# Mutating a nanobody against a Bacillota VRR-NUC domain protein

The starting design is a nanobody (VHH) that sits against a VRR-NUC domain-containing protein from Bacillota, making most of its contacts through CDR3. All structures and outcomes here are computed predictions, not assay results.

Target sequence: MLEKDIEQKLKVSLERMGCLVMKFVSPGNSGVPDRLVFIPGGRLLLVELKRPGKKLRPLQKVWKRKFEALGFMHFVVDCDEDILALTRVVQKIRGDNA

Starting nanobody: EVQLAESGGGLVEPGGSLRLSCAASGRSFTIFIMGWGRQAPGKQRELVATIQRGRHTDYVDSVKGRFTISRDNAKNTVYLQMNSLKPEDTAVYYCNALATDDDGRMKDSWGQGTQVTVSS

The predicted pose of the binder on its target:
């Protein structure tokens, strides 16, 4: 499964839930997460897209820790199961199932 | 890995109160959402209350106004204050935590459960 396929599935799934899924590009800041996910209610998630089985590189882990220290959630997505799990996270954040 | 330890369950009369506690422990995780679920005999487990890192709380309608979830971020501990208890609240109550590890992998963890029985 190509990263492009995972990206498109993620975008479609989360946009159905009212989210905006945008590419994150920060010139001069190598290793920032691939995607910003904006959630109704003023919340934001950071998502790193990976080819199946690939792990975060050290610089990517540094960015994960920086964003988490500021209180943002950071997730790795490399398969359909991760996409489904992330939709459940969005549901919890929105309070849809409580 | 996240380990969750619940306490505070017991037997109580209708109209009574209980306070449940759950401590999260382990290495190399960041917890974003904590909560409580319950499972009555013969039923599926349901989330009844969630709390995000000290900001937003959500409840199912059946416990709204009676249950209060709170969180001590310094101790990674979540509490459920249960007031005006009814026999239909009888269930095993499970602590829940949504966290990520150092690799960014999502972990949705549940504790072993604590029994709450509301009976005359």
């Amino acid at each position: 499964m190509l990263e492009k396929d995972i990206e498109q599935k993620l975008k479609v799934s989360l946009e159905r839930m009212g989210c905006l899924v945008m590419k994150f590009v920060s010139p001069g800041n190598s290793g920032v997460p691939d995607r910003l996910v904006f959630i109704p209610g003023g919340r934001l998630l950071l998502v790193e897209l990976k080819r199946p089985g690939k792990k975060l590189r050290p610089l990517q882990k540094v960015w994960k820790r920086k964003f988490e220290a500021l209180g943002f959630m950071h997730f790795v997505v490399d398969c359909d199961e991760d996409i489904l799990a992330l939709t459940r996270v969005v549901q919890k954040i929105r309070g849809d199932n409580a | 890995e996240v380990q969750l330890a619940e306490s505070g369950g017991g037997l109580v009369e209708p109209g009574g109160s209980l306070r449940l506690s759950c401590a999260a422990s382990g290495r190399s995780f960041t917890i974003f959402i904590m909560g409580w679920g319950r499972q009555a005999p013969g039923k599926q487990r349901e989330l009844v209350a969630t709390i995000q890192r000290g900001r937003h709380t959500d409840y199912v309608d059946s416990v709204k106004g009676r249950f209060t979830i709170s969180r001590d971020n310094a101790k990674n501990t979540v509490y459920l204050q249960m007031n005006s208890l009814k026999p239909e609240d009888t269930a095993v109550y499970y602590c829940n935590a949504l966290a990520t590890d150092d690799d960014g992998r999502m972990k949705d963890s549940w504790g072993q459960g604590t029994q709450v029985t509301v009976s005359s």

Numbering runs sequentially along each chain, with no antibody scheme. The nanobody's CDR3 follows the target strand carrying Phe75 and Val76, reaches the helix carrying Ala85 and Val89, and forms salt bridges around that patch. CDR1 lies by the target's Glu68 and Met73, while CDR2 and the framework meet its C-terminal end. Each mutant is built on the baseline, meaning the best design so far.

## 1. M106I

With M106I in place, the nanobody is predicted to bind about the same. Its Met106, in CDR3, rests against the target's Phe75, Ala85 and Val89, and isoleucine reaches the same residues. This hydrophobic patch seems content with either a flexible or a branched side chain of that size. The starting design remains the baseline.

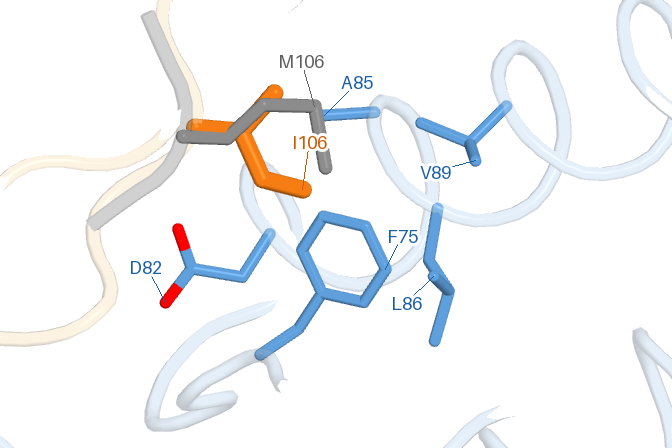
M106I beside target Phe75, Ala85 and Val89, with the old side chain gray, the new one orange and target residues blue. The close-ups each come from a single predicted structure, whose polar contacts are dashed; only those that persist from model to model count as bonds in the text.

## 2. N96E, D101F, G104W

The N96E, D101F, G104W mutant probably binds far worse, according to the model. All of these are in CDR3. In the baseline, Asn96 hydrogen-bonds to target Lys92, the Asp101 backbone bonds to target Lys64, and Gly104 pairs backbone to backbone with target Val76. The mutant has no reliable placement, so its contacts cannot be read. A bulky tryptophan could obstruct the close backbone pairing, but the other mutations may also contribute. None is kept.

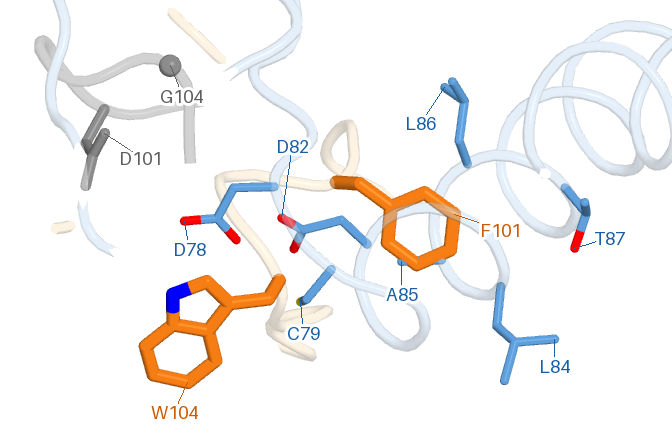
G104W and D101F laid onto the baseline pose, with target Asp78, Asp82, Ala85 and Leu86.

## 3. Y59F, N96P, G104N

If Y59F, N96P and G104N are made, binding is expected to be far poorer. The nanobody's Tyr59, in CDR2, only grazes target Ala98, so its hydroxyl looks like a small loss. Proline at 96 cannot offer asparagine's hydrogen bond to target Lys92 and restricts the backbone, while asparagine at 104 adds a side chain next to target Val76. The model finds no convincing pose, the causes cannot be separated, and the baseline stands.

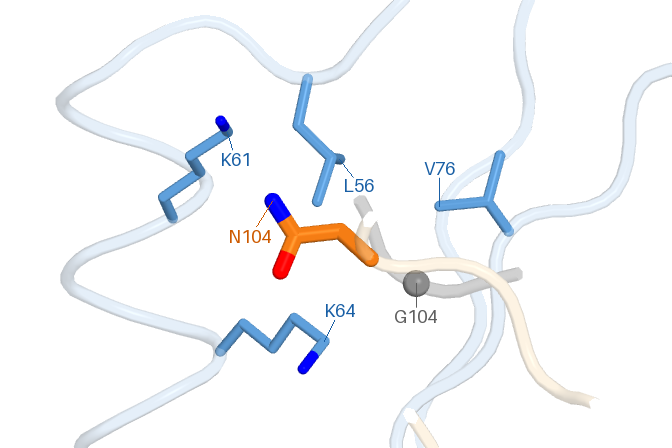
G104N laid onto the baseline pose, near target Leu56, Lys61, Lys64 and Val76.

## 4. D103E

The D103E mutant's predicted affinity stays about level with the baseline. In CDR3, Asp103 forms a salt bridge with target Lys61. The longer glutamate keeps it, touches target Lys55 and hydrogen-bonds to the backbone of target Leu56. Meanwhile the nanobody's Met106 loses contact with target Val89, which may offset the gain. The mutation is not adopted here.

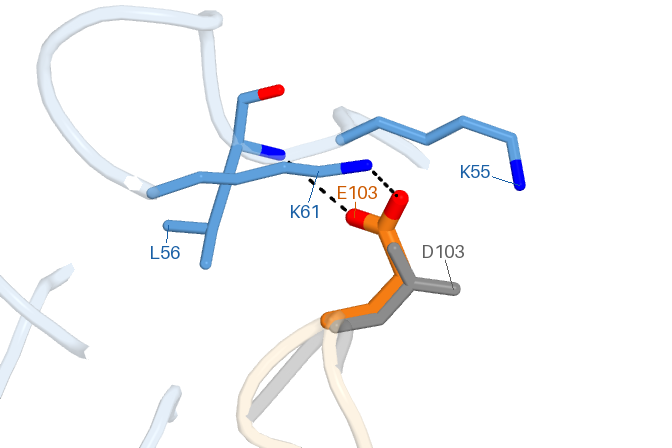
D103E with target Lys55, Leu56 and Lys61.

## 5. Q52H, D58Y, M106V

Versus the baseline, Q52H with D58Y and M106V is predicted to bind worse. In CDR2, Gln52 makes only marginal contact, whereas histidine hydrogen-bonds to target Arg43 and leans on target Ile93. Tyr58 meets target Gly95 just as aspartate does. In CDR3, Val106 keeps the target's Phe75 and Ala85 but falls short of Val89. Valine may be too small for the patch, though it is not tested alone. The baseline is unchanged.

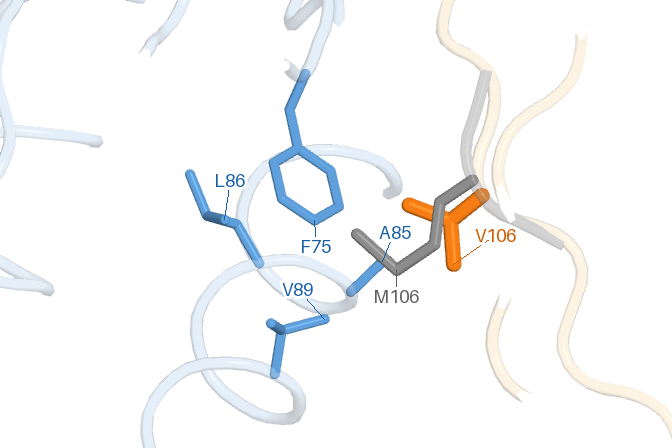
M106V with target Phe75, Ala85, Leu86 and Val89.

## 6. Y59V, G104H

With Y59V and G104H, the nanobody is expected to bind far worse, and the model cannot settle on a pose. Valine removes the ring from Tyr59, which hardly contacts the target but could support the nanobody's own fold. Histidine adds a ring where Gly104 pairs with target Val76. Replacing that glycine is the common thread with mutants 2 and 3, which suggests the pairing needs its small size or backbone freedom. Both mutations are dropped.

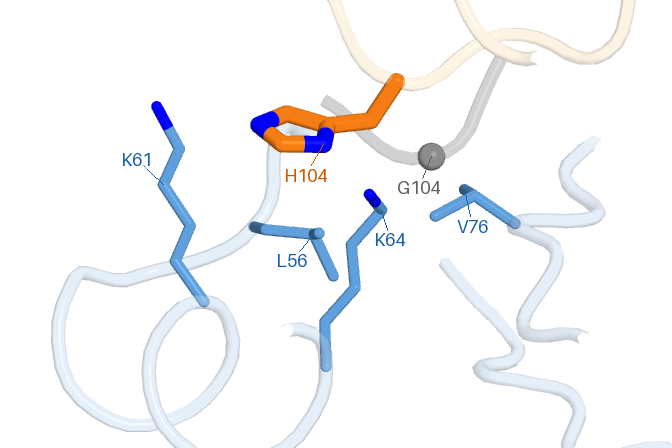
G104H laid onto the baseline pose, near target Leu56, Lys61, Lys64 and Val76.

## 7. L98R

The L98R mutant is predicted to bind far worse. The nanobody's Leu98, in CDR3, sits against target Val89, and with arginine there no dependable complex emerges. This is a single mutation, so the effect belongs to this position. A likely reason is that a long, positively charged side chain suits neither the hydrophobic valine nor the nearby target Lys92. Leucine stays.

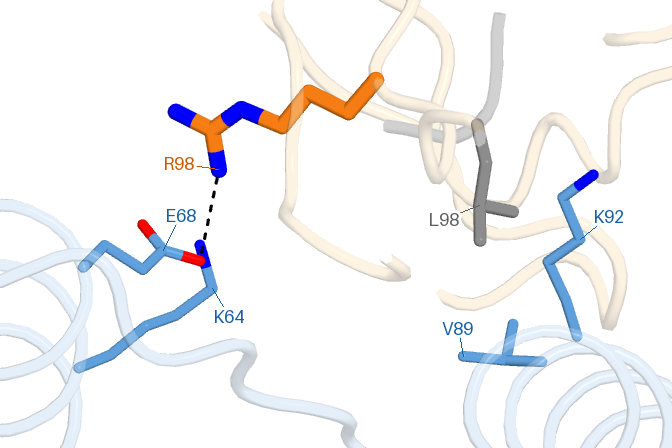
L98R with target Lys64, Glu68, Val89 and Lys92.

## 8. F32I

If F32I is made, modelled binding is likely to be poorer. In CDR1, the Phe32 ring spans the target's Glu68, Phe72 and Met73, while isoleucine keeps only Met73. The nanobody's Met106 also trades target Val89 for Asp82. A short, branched side chain apparently lacks the reach to cover this surface, so the baseline keeps phenylalanine.

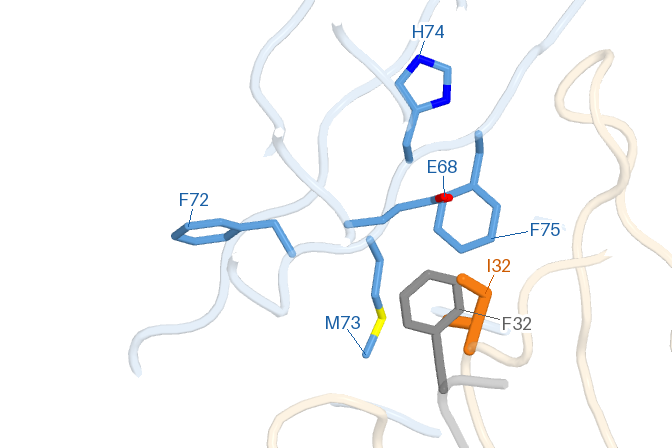
F32I with target Glu68 and the stretch from Phe72 to Phe75.

## 9. D58N, D102I, D103Y

The predicted affinity of the D58N, D102I, D103Y mutant sinks far below the baseline. The nanobody's Asp58 touches target Gly95, and its Asp102 and Asp103 form salt bridges with target Arg65 and Lys61, respectively. The mutant gives no trustworthy pose. Swapping both CDR3 acids for bulky, uncharged residues plausibly spoils the match to this basic helix, although no single mutation can be blamed. The set is discarded.

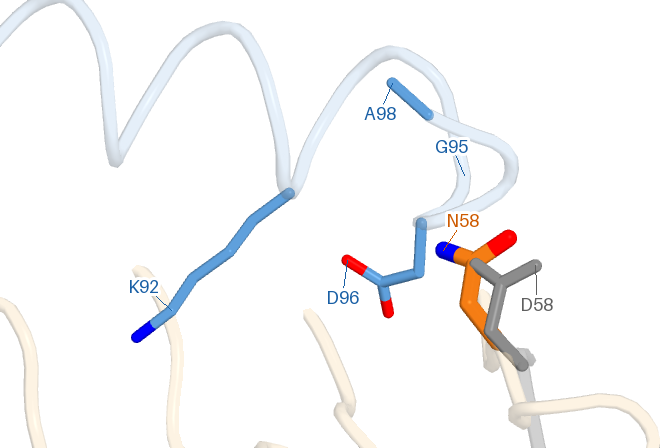
D58N with target Lys92, Gly95, Asp96 and Ala98.

## 10. D58N, R105K, M106I

Versus the baseline, D58N with R105K and M106I is predicted to bind better. Asn58 keeps the contact with target Gly95. Lys105 preserves arginine's salt bridges to target Asp78 and Asp82 and fits more closely against Asp82. Ile106 adds target Leu86 to its hydrophobic contacts. Nearby, the nanobody's Asp103 gives up its bridge to target Lys61 and touches Lys55.

M106I alone is neutral, so the gain seems to need one or both of its companions. D58N is tolerated here, which points toward the CDR3 mutations as the trouble in mutant 9. This mutant becomes the baseline.

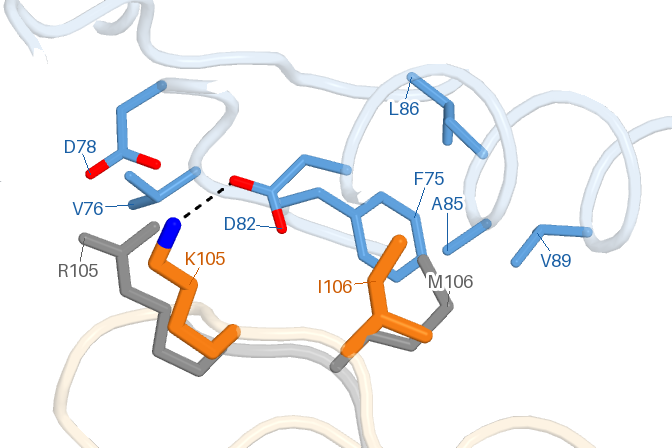
M106I and R105K with target Phe75, Asp78, Asp82, Ala85, Leu86 and Val89.

## 11. L98R, D102V, G104L

With L98R, D102V and G104L in place, the nanobody is expected to bind far worse. In this baseline, its Asp102 only brushes the target, while Leu98 still meets target Val89 and Gly104 still pairs with target Val76. No credible pose is found for the mutant. L98R alone has a similarly large effect in mutant 7, so this says little about the two valine and leucine mutations. None carries forward.

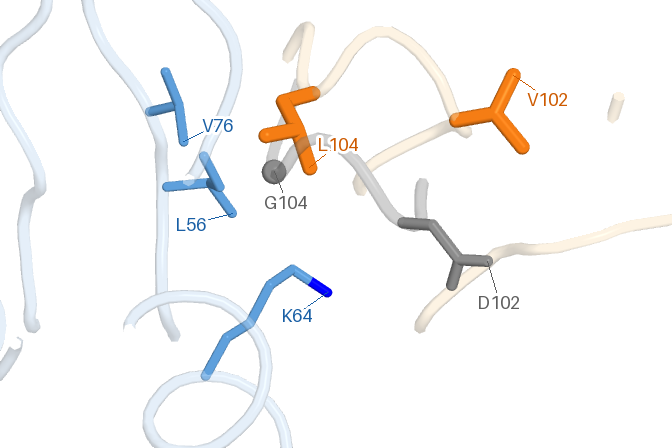
G104L and D102V laid onto the baseline pose, near target Leu56, Lys64 and Val76.

## 12. T30Y

The T30Y mutant probably binds about equally well, by the model's estimate. In CDR1, Thr30 lies against target Glu68. Tyrosine holds that contact and adds a hydrogen bond to the Glu68 backbone. The position evidently has room for a ring, but the contacts don't explain why the extra bond brings no gain. Threonine is retained.

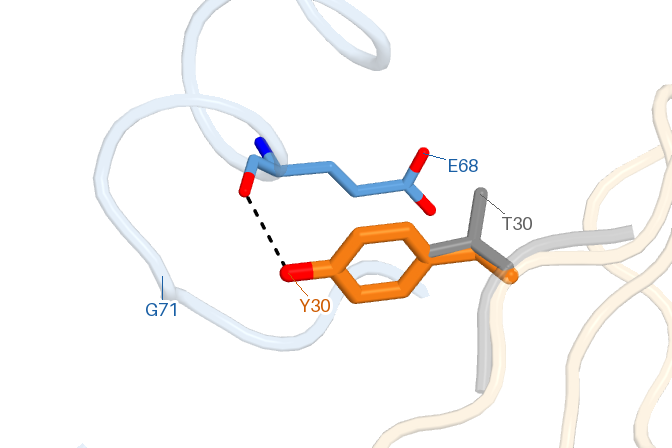
T30Y with target Glu68 and Gly71.

## 13. F32M

If F32M is made, predicted binding is comparable. The baseline's Phe32 contacts target Glu68 and Met73, and methionine keeps both while reaching Phe75. The nanobody's Gln52 and Arg53 gain contacts too, but its Asp101 loses the bond to target Lys64 and its Ile106 loses target Val89. Set beside F32I, this suggests that reach matters more than aromaticity here. The baseline stays put.

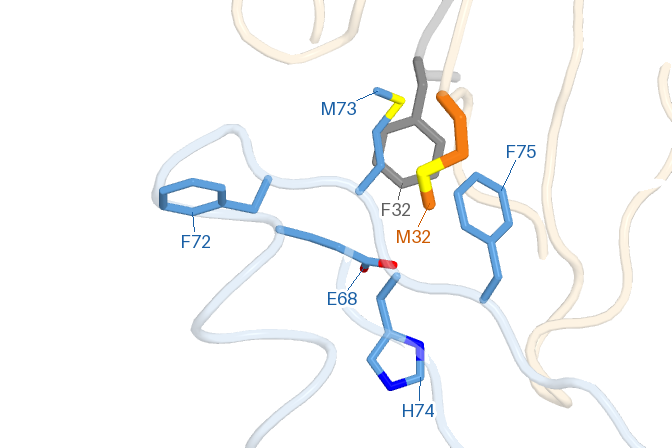
F32M with target Glu68, Met73, Phe75 and their neighbors.

## 14. Q52E, K105R

The computed affinity of the Q52E, K105R mutant stays about level with the baseline. Glu52 turns glutamine's hydrogen bond with target Arg43 into a salt bridge. Arg105 still bridges target Asp78 and Asp82 but loses lysine's snug contact with Asp82. Elsewhere, the nanobody gains contacts with target Lys92 and regains the Lys61 bridge, while losing contacts with target Lys55 and Val89. The two mutations may cancel, or each may matter little. Neither is adopted here.

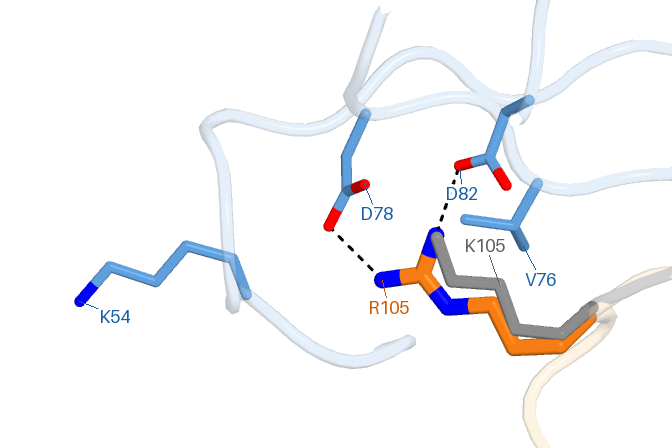
K105R with target Lys54, Val76, Asp78 and Asp82.

## 15. I106Y

Versus the baseline, I106Y is predicted to bind worse. Tyrosine still meets the target's Phe75, Ala85 and Val89 but loses Leu86. The nanobody's Asp103 also lets go of target Lys55, while its Gln52 picks up target Ile93. A rigid ring with a polar tip probably fits this patch less well than a medium-sized aliphatic chain. Isoleucine stays.

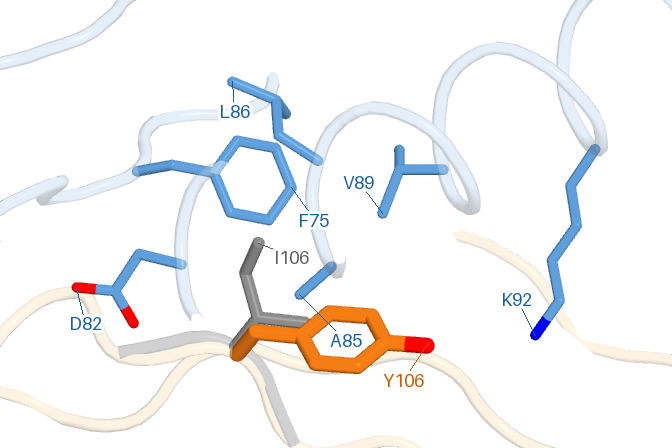
I106Y with target Phe75, Ala85, Leu86, Val89 and nearby residues.

## 16. F32Y

With F32Y in place, the nanobody is predicted to bind better. Tyrosine keeps phenylalanine's contacts with target Glu68 and Met73, extends to His74 and Phe75, and hydrogen-bonds to Glu68 and the His74 backbone. The nanobody's Thr100 also gains a hydrogen bond to target Lys64, though its Ile106 loses target Val89.

The only chemical addition is a hydroxyl, which appears to find polar partners while the ring preserves the reach. Methionine also contacts Phe75 without a net gain, so the hydrogen bonds are the likelier explanation. This mutant is the new baseline.

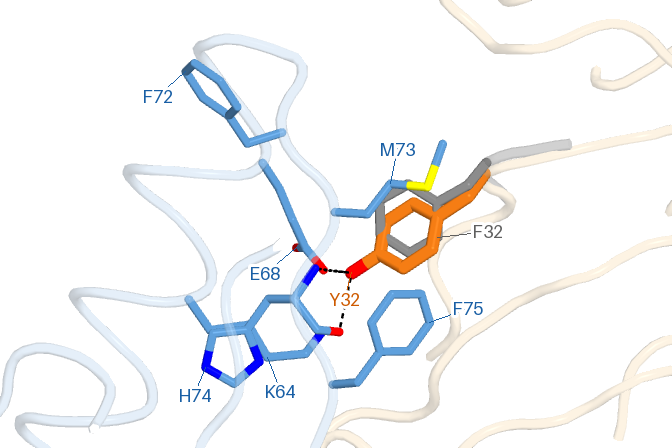
F32Y with target Lys64, Glu68, Met73, His74 and Phe75.

## 17. Q52E, D103E

The Q52E, D103E mutant probably binds better, the model indicates. Glu52 converts the hydrogen bond with target Arg43 into a salt bridge and keeps the contact with target Met73. In this baseline, Asp103 bridges target Lys55 and Lys61. Glutamate retains the Lys61 bridge, still lies against Lys55 without bridging it, and reaches the backbone of target Leu56.

Each mutation has appeared in a neutral mutant on an earlier baseline, so the gain may depend on their pairing or on the changed background. Both carry forward into the new baseline.

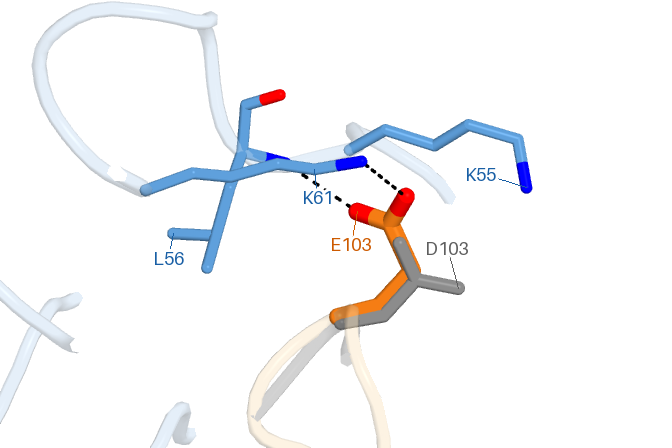
D103E with target Lys55, Leu56 and Lys61.

## 18. R53N, H56Y

If R53N and H56Y are made, binding is expected to be comparable. Both CDR2 positions are peripheral: Arg53 skims target Glu68, and His56 skims target Arg43 and Ile93. Asn53 makes no lasting contact, while Tyr56 settles against Arg43. The nanobody's Thr30 loses its hydrogen bond to target Glu68. These small shifts seem to balance, and the baseline is unchanged.

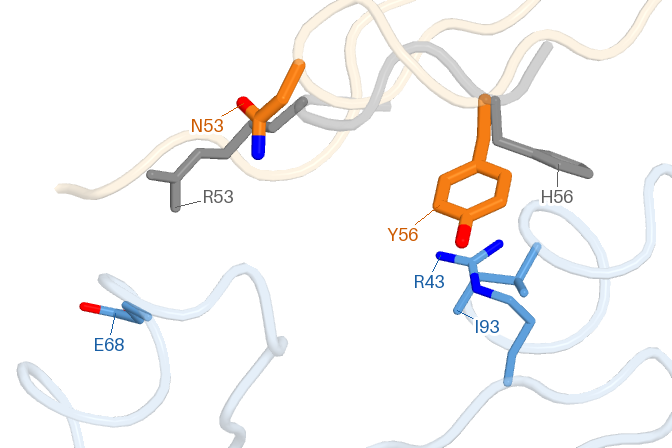
H56Y and R53N with target Arg43, Glu68 and Ile93.

## The resulting design

The best design overall is mutant 17, which carries F32Y, Q52E, D58N, D103E, R105K and M106I. It is predicted to bind far better than the starting nanobody, and its interface is modelled with confidence.

Final nanobody: EVQLAESGGGLVEPGGSLRLSCAASGRSFTIYIMGWGRQAPGKQRELVATIERGRHTNYVDSVKGRFTISRDNAKNTVYLQMNSLKPEDTAVYYCNALATDDEGKIKDSWGQGTQVTVSS

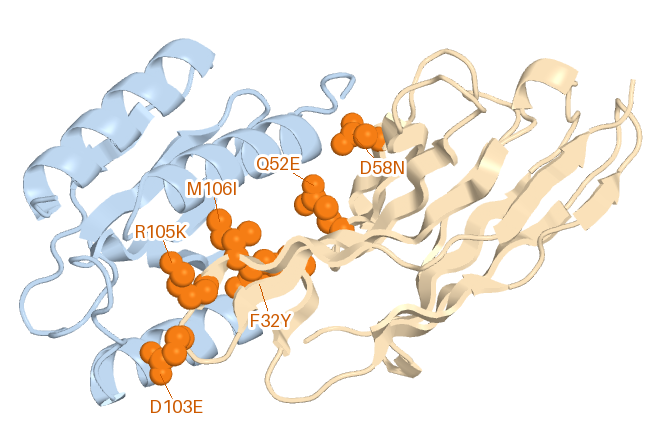
The whole final complex, with the target pale blue, the nanobody pale orange and side chains that differ from the start as orange spheres.

## What this target wants from a binder

The predictions favor a hydrophobic center in CDR3: leucine at 98 against target Val89, and a medium-sized aliphatic residue such as isoleucine at 106 against target Phe75, Ala85 and Leu86. They also favor keeping Gly104 for backbone pairing with target Val76, although it is never mutated alone. In CDR1, position 32 does best with tyrosine, which combines reach with hydrogen bonds to target Glu68 and His74.

Around that center, the favored design matches charges. Its Glu52 faces target Arg43, its Glu103 faces target Lys61, and its Lys105 faces target Asp78 and Asp82. The nanobody's Asn96 and Asp108 hold target Lys92, with Asn58 bonding to that residue's backbone. Nanobody positions 30, 53 and 56 look more forgiving.

The predictions argue against arginine at 98, isoleucine at 32 and tyrosine at 106. On weaker evidence from combined mutants, they also discourage replacing Gly104 or Asn96, shrinking 106 to valine, and removing the acids at 102 and 103 together.